# Mutating a helical minibinder against PhoU

The target is the phosphate-specific transport system accessory protein PhoU from Bacillota, possibly a single domain of it.

Target sequence: MLRSNFEKDLNKLHVDLDKMCHLVILSIENCIAAFKSGDRDLCRDILAGDKVINDMERTIEARCLSLILKQQPIASDLRNVSTALKVVTDLERIGDQGADIAEILLETDVKSPYKMVEHIPNMAVLARDMVKGAIEAFHEHDLKKTKEIKKMEDKMDGLFEEVKVELVQIVKEAADNIDIVINFLMIAKYFERIGDHAVNICEWVEFNQTGTVDNYRLI

Starting binder, 86 residues: SSGGGGSEDDKEKLKKYIKFLERVMKRVEIIIKNYTKLVNDLKEIKKKGEITEDQEEELFQDKVLLFFALMLYPHVLRLYKRALAQ

In silico complex, binder last:
């Protein structure tokens, strides 16, 4: 009886995690589309979706803590539930970054005739791919995938440097571009932060699988 | 039942949540205490050169569990303090 209830609650946790992961990926994909189109309704959808992501974080936290209270064989369960708590924190922060991007886009005239920075869409696609890969690695305990995602961080850094160069040229073409350039720089920084959170997820997956206590810099 | 539940329903939910967090903190404190003792006992056996391969694996697993419990406690404490501030 108690064991079947515990397993039922674990299944609910898994279902909730899958839903949250889907919403986070959808938020990033909508940010990419909104950046390209200037669609203000899409930005509002991103903001509404972030409220749902935040509610799911609270639900998942409560479920994880409830599982810790129940009497169960605790070795792998405590490890997996604790990892889920940390992953959910990074997922919520990705949702926050998507909301921040949407708010900047609502304040920005992306319909302007000024050139779009080529490397911002490239950063956004890379951030999406990093988050998708980190989520896949989390579900499958795939340590090869975690290493692949962590290497993509170097590519993200290179793209961000290219964005900064492109933004300088936009200002040089017309000083009136400075406000949009500041907004684009902030958007680029938020996509970089989304990538950072994907790397954090990968590090939690790696720690969960390796169990290393001699080299955990986080304490 | 009518009209979106007032502030009184929200206060009752908050009180239940605070009590829930208190129970979780107590559970995590017990886990920390128990695994700290297990780890220290096995470390003493290891220092004497008497540790078996099975005990070496147990020491490793106990250290990992203790690490996760030590990370969980400040997380739950932050949730508790945030709930009390409401």

The site is largely helical. Binder helix 1 lays F20, R23, V24 and R27 across a hydrophobic patch formed by target L65, I68 and L69. Helix 2 sets F67, F68 and M71 against the region around target W204 and F207, while its Q61 and H75 hydrogen-bond to target R79 and E61, respectively.

All structures and binding outcomes here are computed predictions, not measurements. Each candidate is compared with the reference, the best design so far.

## F20L and E57K

With F20L and E57K, the binder is predicted to bind more loosely. In the reference, binder F20 covers target L65, S66 and L69, while binder E57 has no steady contact. Leucine may cover that patch less fully, but the candidate cannot be placed reliably, and neither mutation is tested alone. The starting design remains the reference.

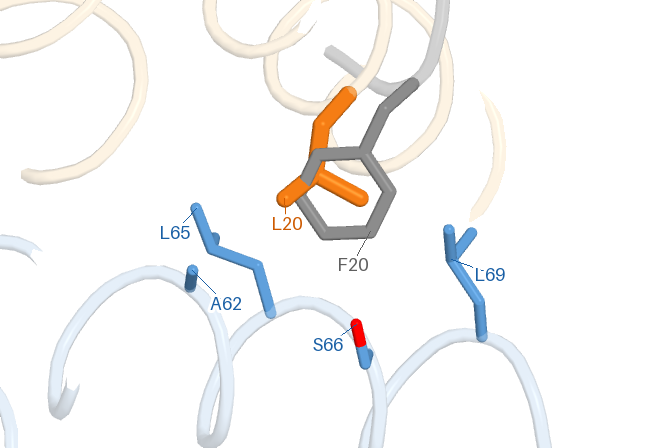
F20L beside target A62, L65, S66 and L69, with the old side chain gray, the new one orange and target residues blue. Here and below, any dashes link polar atoms that lie close in one sampled model; the text follows the consensus of the predictions, so the two can differ.

## V28W and M71F

Following V28W and M71F, the modelled complex is far less stable and has no dependable arrangement. Binder V28 originally grazes target I68, and binder M71 rests against target K86 and W204. Both mutations introduce rigid rings, which may crowd the interface.

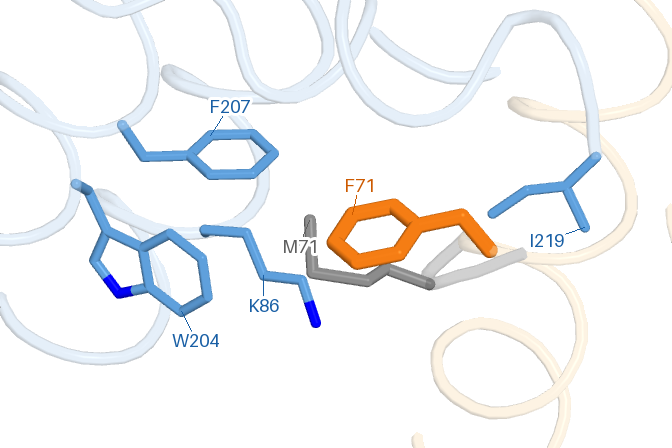
M71F with target K86, W204, F207 and I219.

## R27K and L38K

The predicted grip of the R27K and L38K candidate is tighter than before. On helix 1, K27 keeps arginine's positive charge and its contact with target L69, but no longer rests on I68. Position 38 makes no steady target contact as either residue. These contacts do not explain the gain. Both mutations enter the reference.

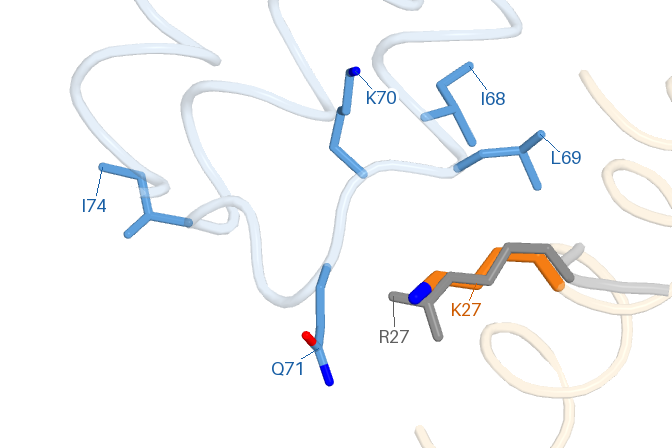
R27K near target I68, L69, K70 and Q71.

## D62N and F67Y

With D62N and F67Y in place, the binder is expected to bind about as before. Binder position 62 loses its charge and still has no steady partner. Y67 keeps the ring contact with target F207 and adds I219, while binder F68 loses target W204, a trade that may balance out. The reference stands.

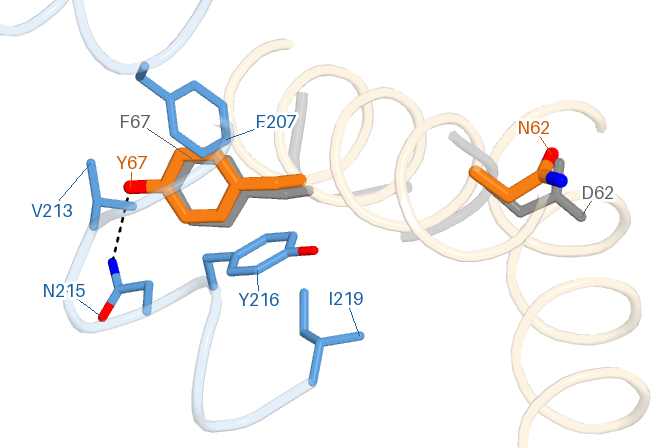
F67Y and D62N, shown with target F207, Y216 and I219.

## K27M and F67V

After K27M and F67V, the computed complex is less stable. Binder M27 still meets target L69, and V67 still meets target F207, but binder M71 loses target K86. Either removing the charge at 27 or shrinking the aromatic side chain at 67 could be responsible.

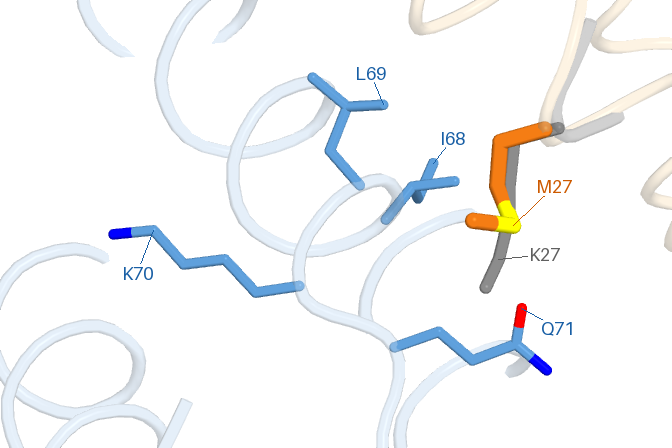
K27M alongside target I68, L69, K70 and Q71.

## F20A and L79Y

The F20A and L79Y candidate has a far looser predicted grip, with no trustworthy placement on PhoU. Alanine removes the ring covering target L65, S66 and L69, while tyrosine adds bulk where binder L79 meets target E61. Lost packing, crowding or both may contribute.

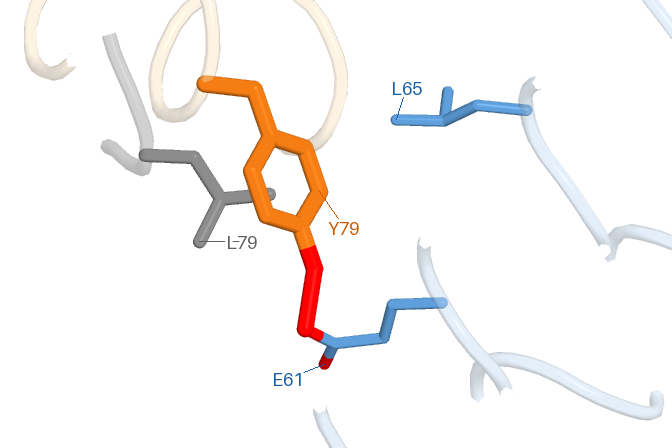
L79Y next to target E61 and L65.

## V24I and L65D

Once V24I and L65D are introduced, predicted binding is about unchanged. Binder I24 keeps valine's contacts with target L65 and L69. On helix 2, D65 trades hydrophobic contact with target L78 for a salt bridge to target R79. Binder V64 gains target G211, but binder F60 loses target T210, and F68 loses target W204 and N208. The gains may only offset the losses, and neither mutation is kept.

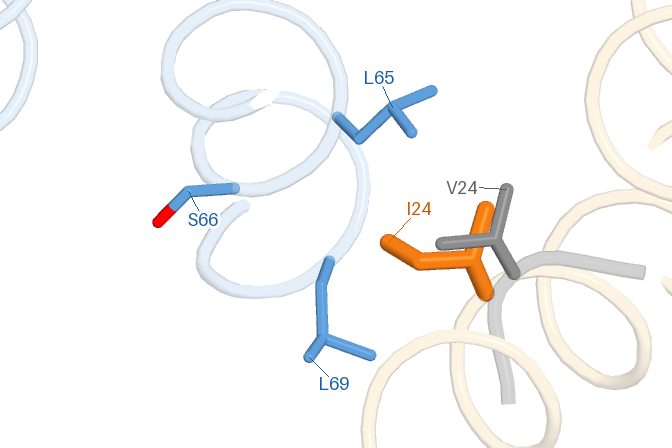
V24I with target L65, S66 and L69.

## F20D and L79M

Following F20D and L79M, the modelled complex is about equally stable. Binder D20 retains only target L69, whereas the flexible M79 reaches target L65 as well as E61. Binder Y17 and L21 also settle against target L65, although binder Q61 and V64 lose target R79. The new packing may compensate for the missing ring, so F20 appears replaceable in this setting. The reference is unchanged.

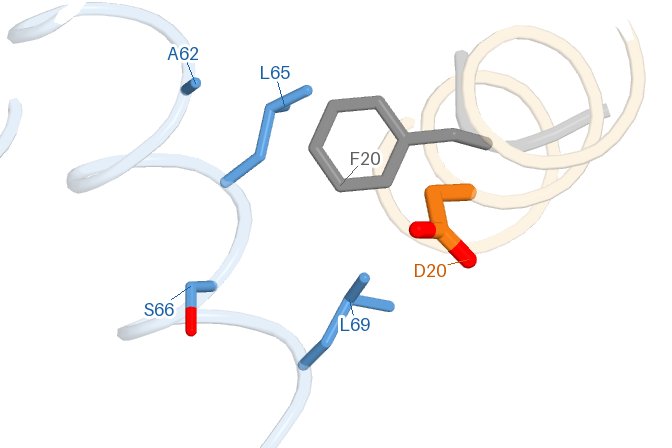
F20D beside target A62, L65, S66 and L69.

## L21V and V76A

The computed grip with L21V and V76A is looser than before. Both original side chains brush target L65; V21 still does, but A76 has no steady contact. Some contacts form elsewhere, yet binder Q61 loses its hydrogen bond to target R79, and binder R82 approaches the likewise positive target R58. Trimming these side chains may let the helices settle less favorably.

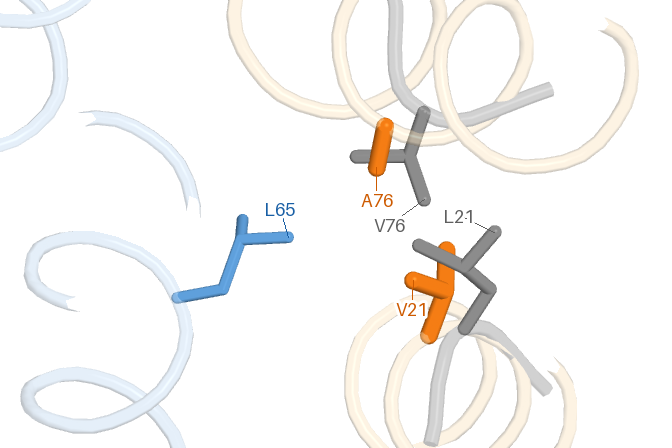
L21V and V76A, shown with target L65.

## F20V and Q61E

Carrying F20V and Q61E, the binder is predicted to bind more loosely, and it shifts on the target. V20 keeps target L65 and L69 but loses S66. Binder E61 could in principle pair with target R79, yet it loses glutamine's hydrogen bond and finds no steady partner. A nearby opposite charge does not guarantee a salt bridge.

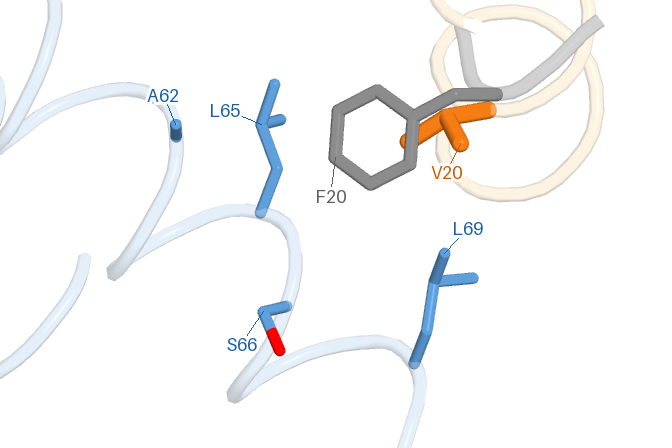
F20V near target A62, L65, S66 and L69.

## L72R and V76M

After L72R and V76M, the predicted complex is far less stable, and its geometry is uncertain. In the reference, binder L72 lightly touches target L65, I68, S82 and L85, and binder V76 grazes target L65. Burying arginine's charge in such nonpolar surroundings is probably costly, though the longer methionine may also interfere.

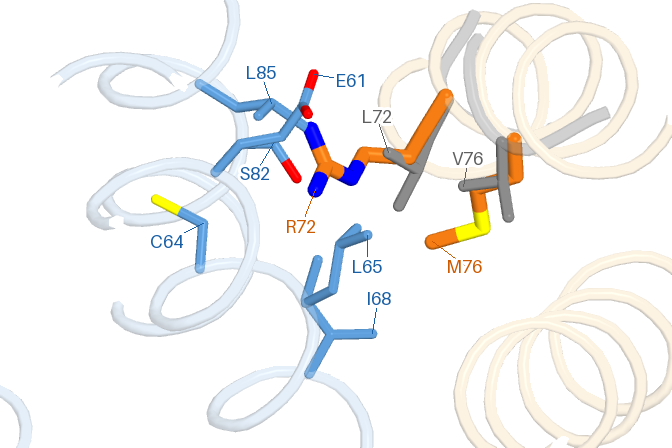
L72R and V76M overlaid on the reference pose, with target L65, I68, S82 and L85.

## V24Y and V28I

The V24Y and V28I candidate's expected grip is far looser, and no reliable bound structure emerges. Binder V24 normally sits against target L65 and L69, with V28 skimming target I68. Since the earlier candidate containing I24 holds its ground, the much larger tyrosine may exceed the available room, but I28 could share the blame.

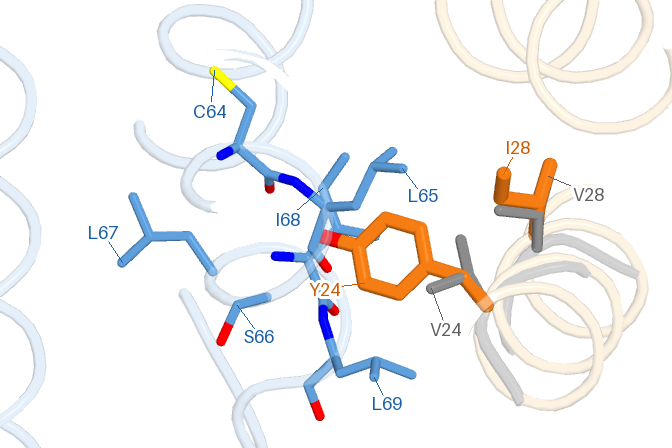
V24Y and V28I superimposed on the reference pose, with target L65, I68 and L69.

## F68Y and V76W

With F68Y and V76W, the binder is predicted to bind far more loosely and cannot be positioned with confidence. Binder F68 nestles among target R79, S82, T83, W204, F207 and N208, where even an added hydroxyl may lack space or a hydrogen-bond partner. Tryptophan at 76 could also collide with target L65.

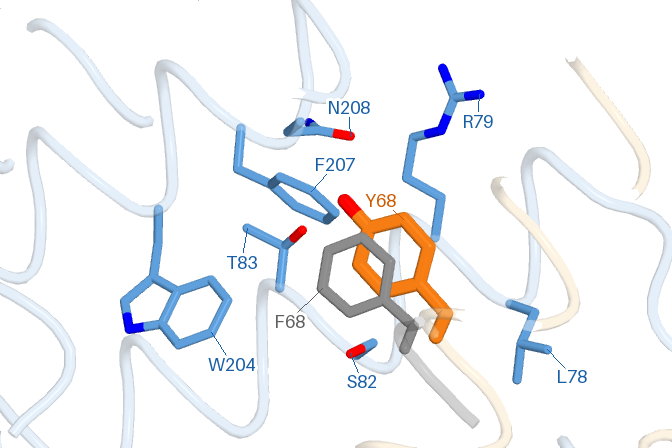
F68Y among target R79, S82, T83, W204, F207 and N208.

## F67Y and P74D

Following F67Y and P74D, the modelled complex is far more stable. Y67 again adds target I219 to its contact with F207, while position 74 has no steady target contact before or after. Along helix 2, binder V64 moves from target R79 to G211, binder L65 gains target R79, and binder V76 closes against target L65. Binder F68 loses target W204.

Proline disrupts a helix's backbone hydrogen bonds, so replacing it may help helix 2 seat itself. F67Y brings no gain when paired with D62N, which points toward P74D or the combination, although P74D is never tested alone. Both mutations enter the reference.

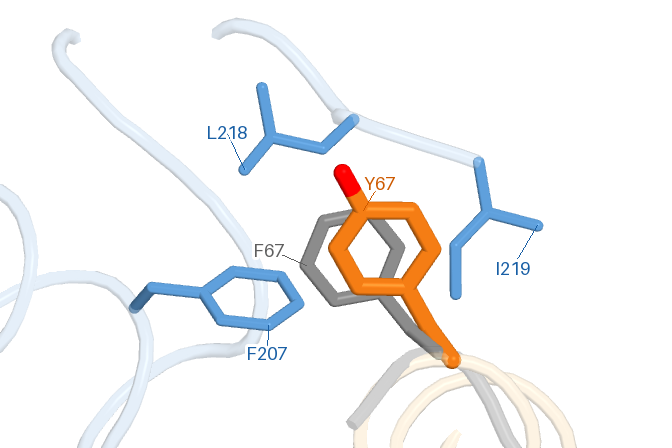
F67Y with target F207, L218 and I219.

## K27E and H75R

The predicted grip with K27E and H75R is looser than before. In the current reference, binder K27 rests on target I68 and hydrogen-bonds to the backbone of target Q71; E27 keeps only the packing. Binder R75 replaces histidine's hydrogen bond to target E61 with salt bridges to target E57 and E61, and also hydrogen-bonds to target T89 and the L85 backbone. The loss at 27, or the cost of stripping water from these charges, may outweigh the new bonds. Neither mutation is kept.

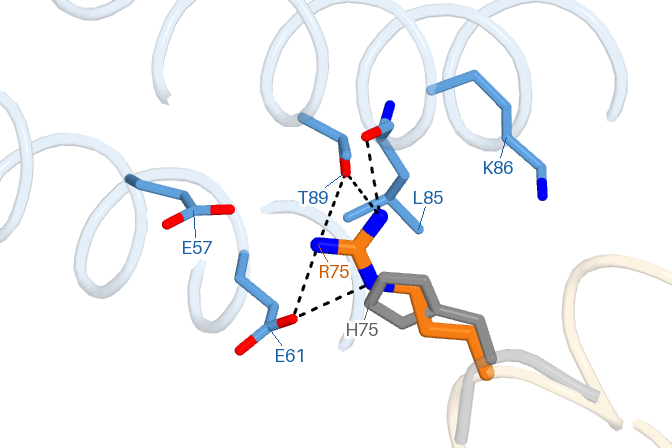
H75R among target E57, E61, L85, K86 and T89.

## The final design and what PhoU asks of a binder

The best design carries R27K, L38K, F67Y and P74D. It is predicted to bind far better than the start, with a confidently modelled interface.

Final sequence: SSGGGGSEDDKEKLKKYIKFLERVMKKVEIIIKNYTKKVNDLKEIKKKGEITEDQEEELFQDKVLLYFALMLYDHVLRLYKRALAQ

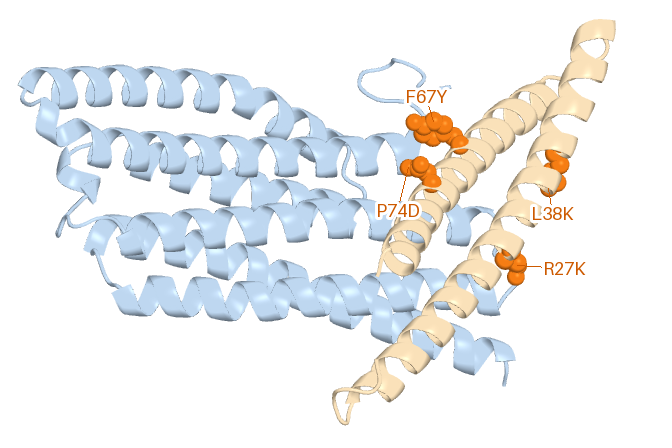
The final complex, with the target pale blue, the binder pale orange and side chains that differ from the start as orange spheres.

On helix 1, the predictions favor hydrophobic cover for target L65, I68 and L69. That means a compact side chain at binder position 24 and phenylalanine at 20, unless other residues make up its packing. Lysine at 27 offers both a nonpolar stem and a hydrogen-bond donor for the target backbone.

On helix 2, they favor tyrosine at 67, phenylalanine at 68 and methionine at 71 against the surface around target W204, F207 and I219, with aliphatic residues at binder positions 64, 72, 76 and 79. Binder Q61 and H75 supply hydrogen bonds to target R79 and E61. Positions without target contacts deserve attention too: both improving pairs include one, placing lysine at 38 or replacing proline at 74.

Because the mutations come in pairs, the cautions are tentative. The predictions disfavor larger aromatic residues at binder positions 24, 28, 68, 71, 76 and 79, a charge at 72, and trimming at 21, 67 or 76. Added salt bridges do not reliably improve predicted binding here.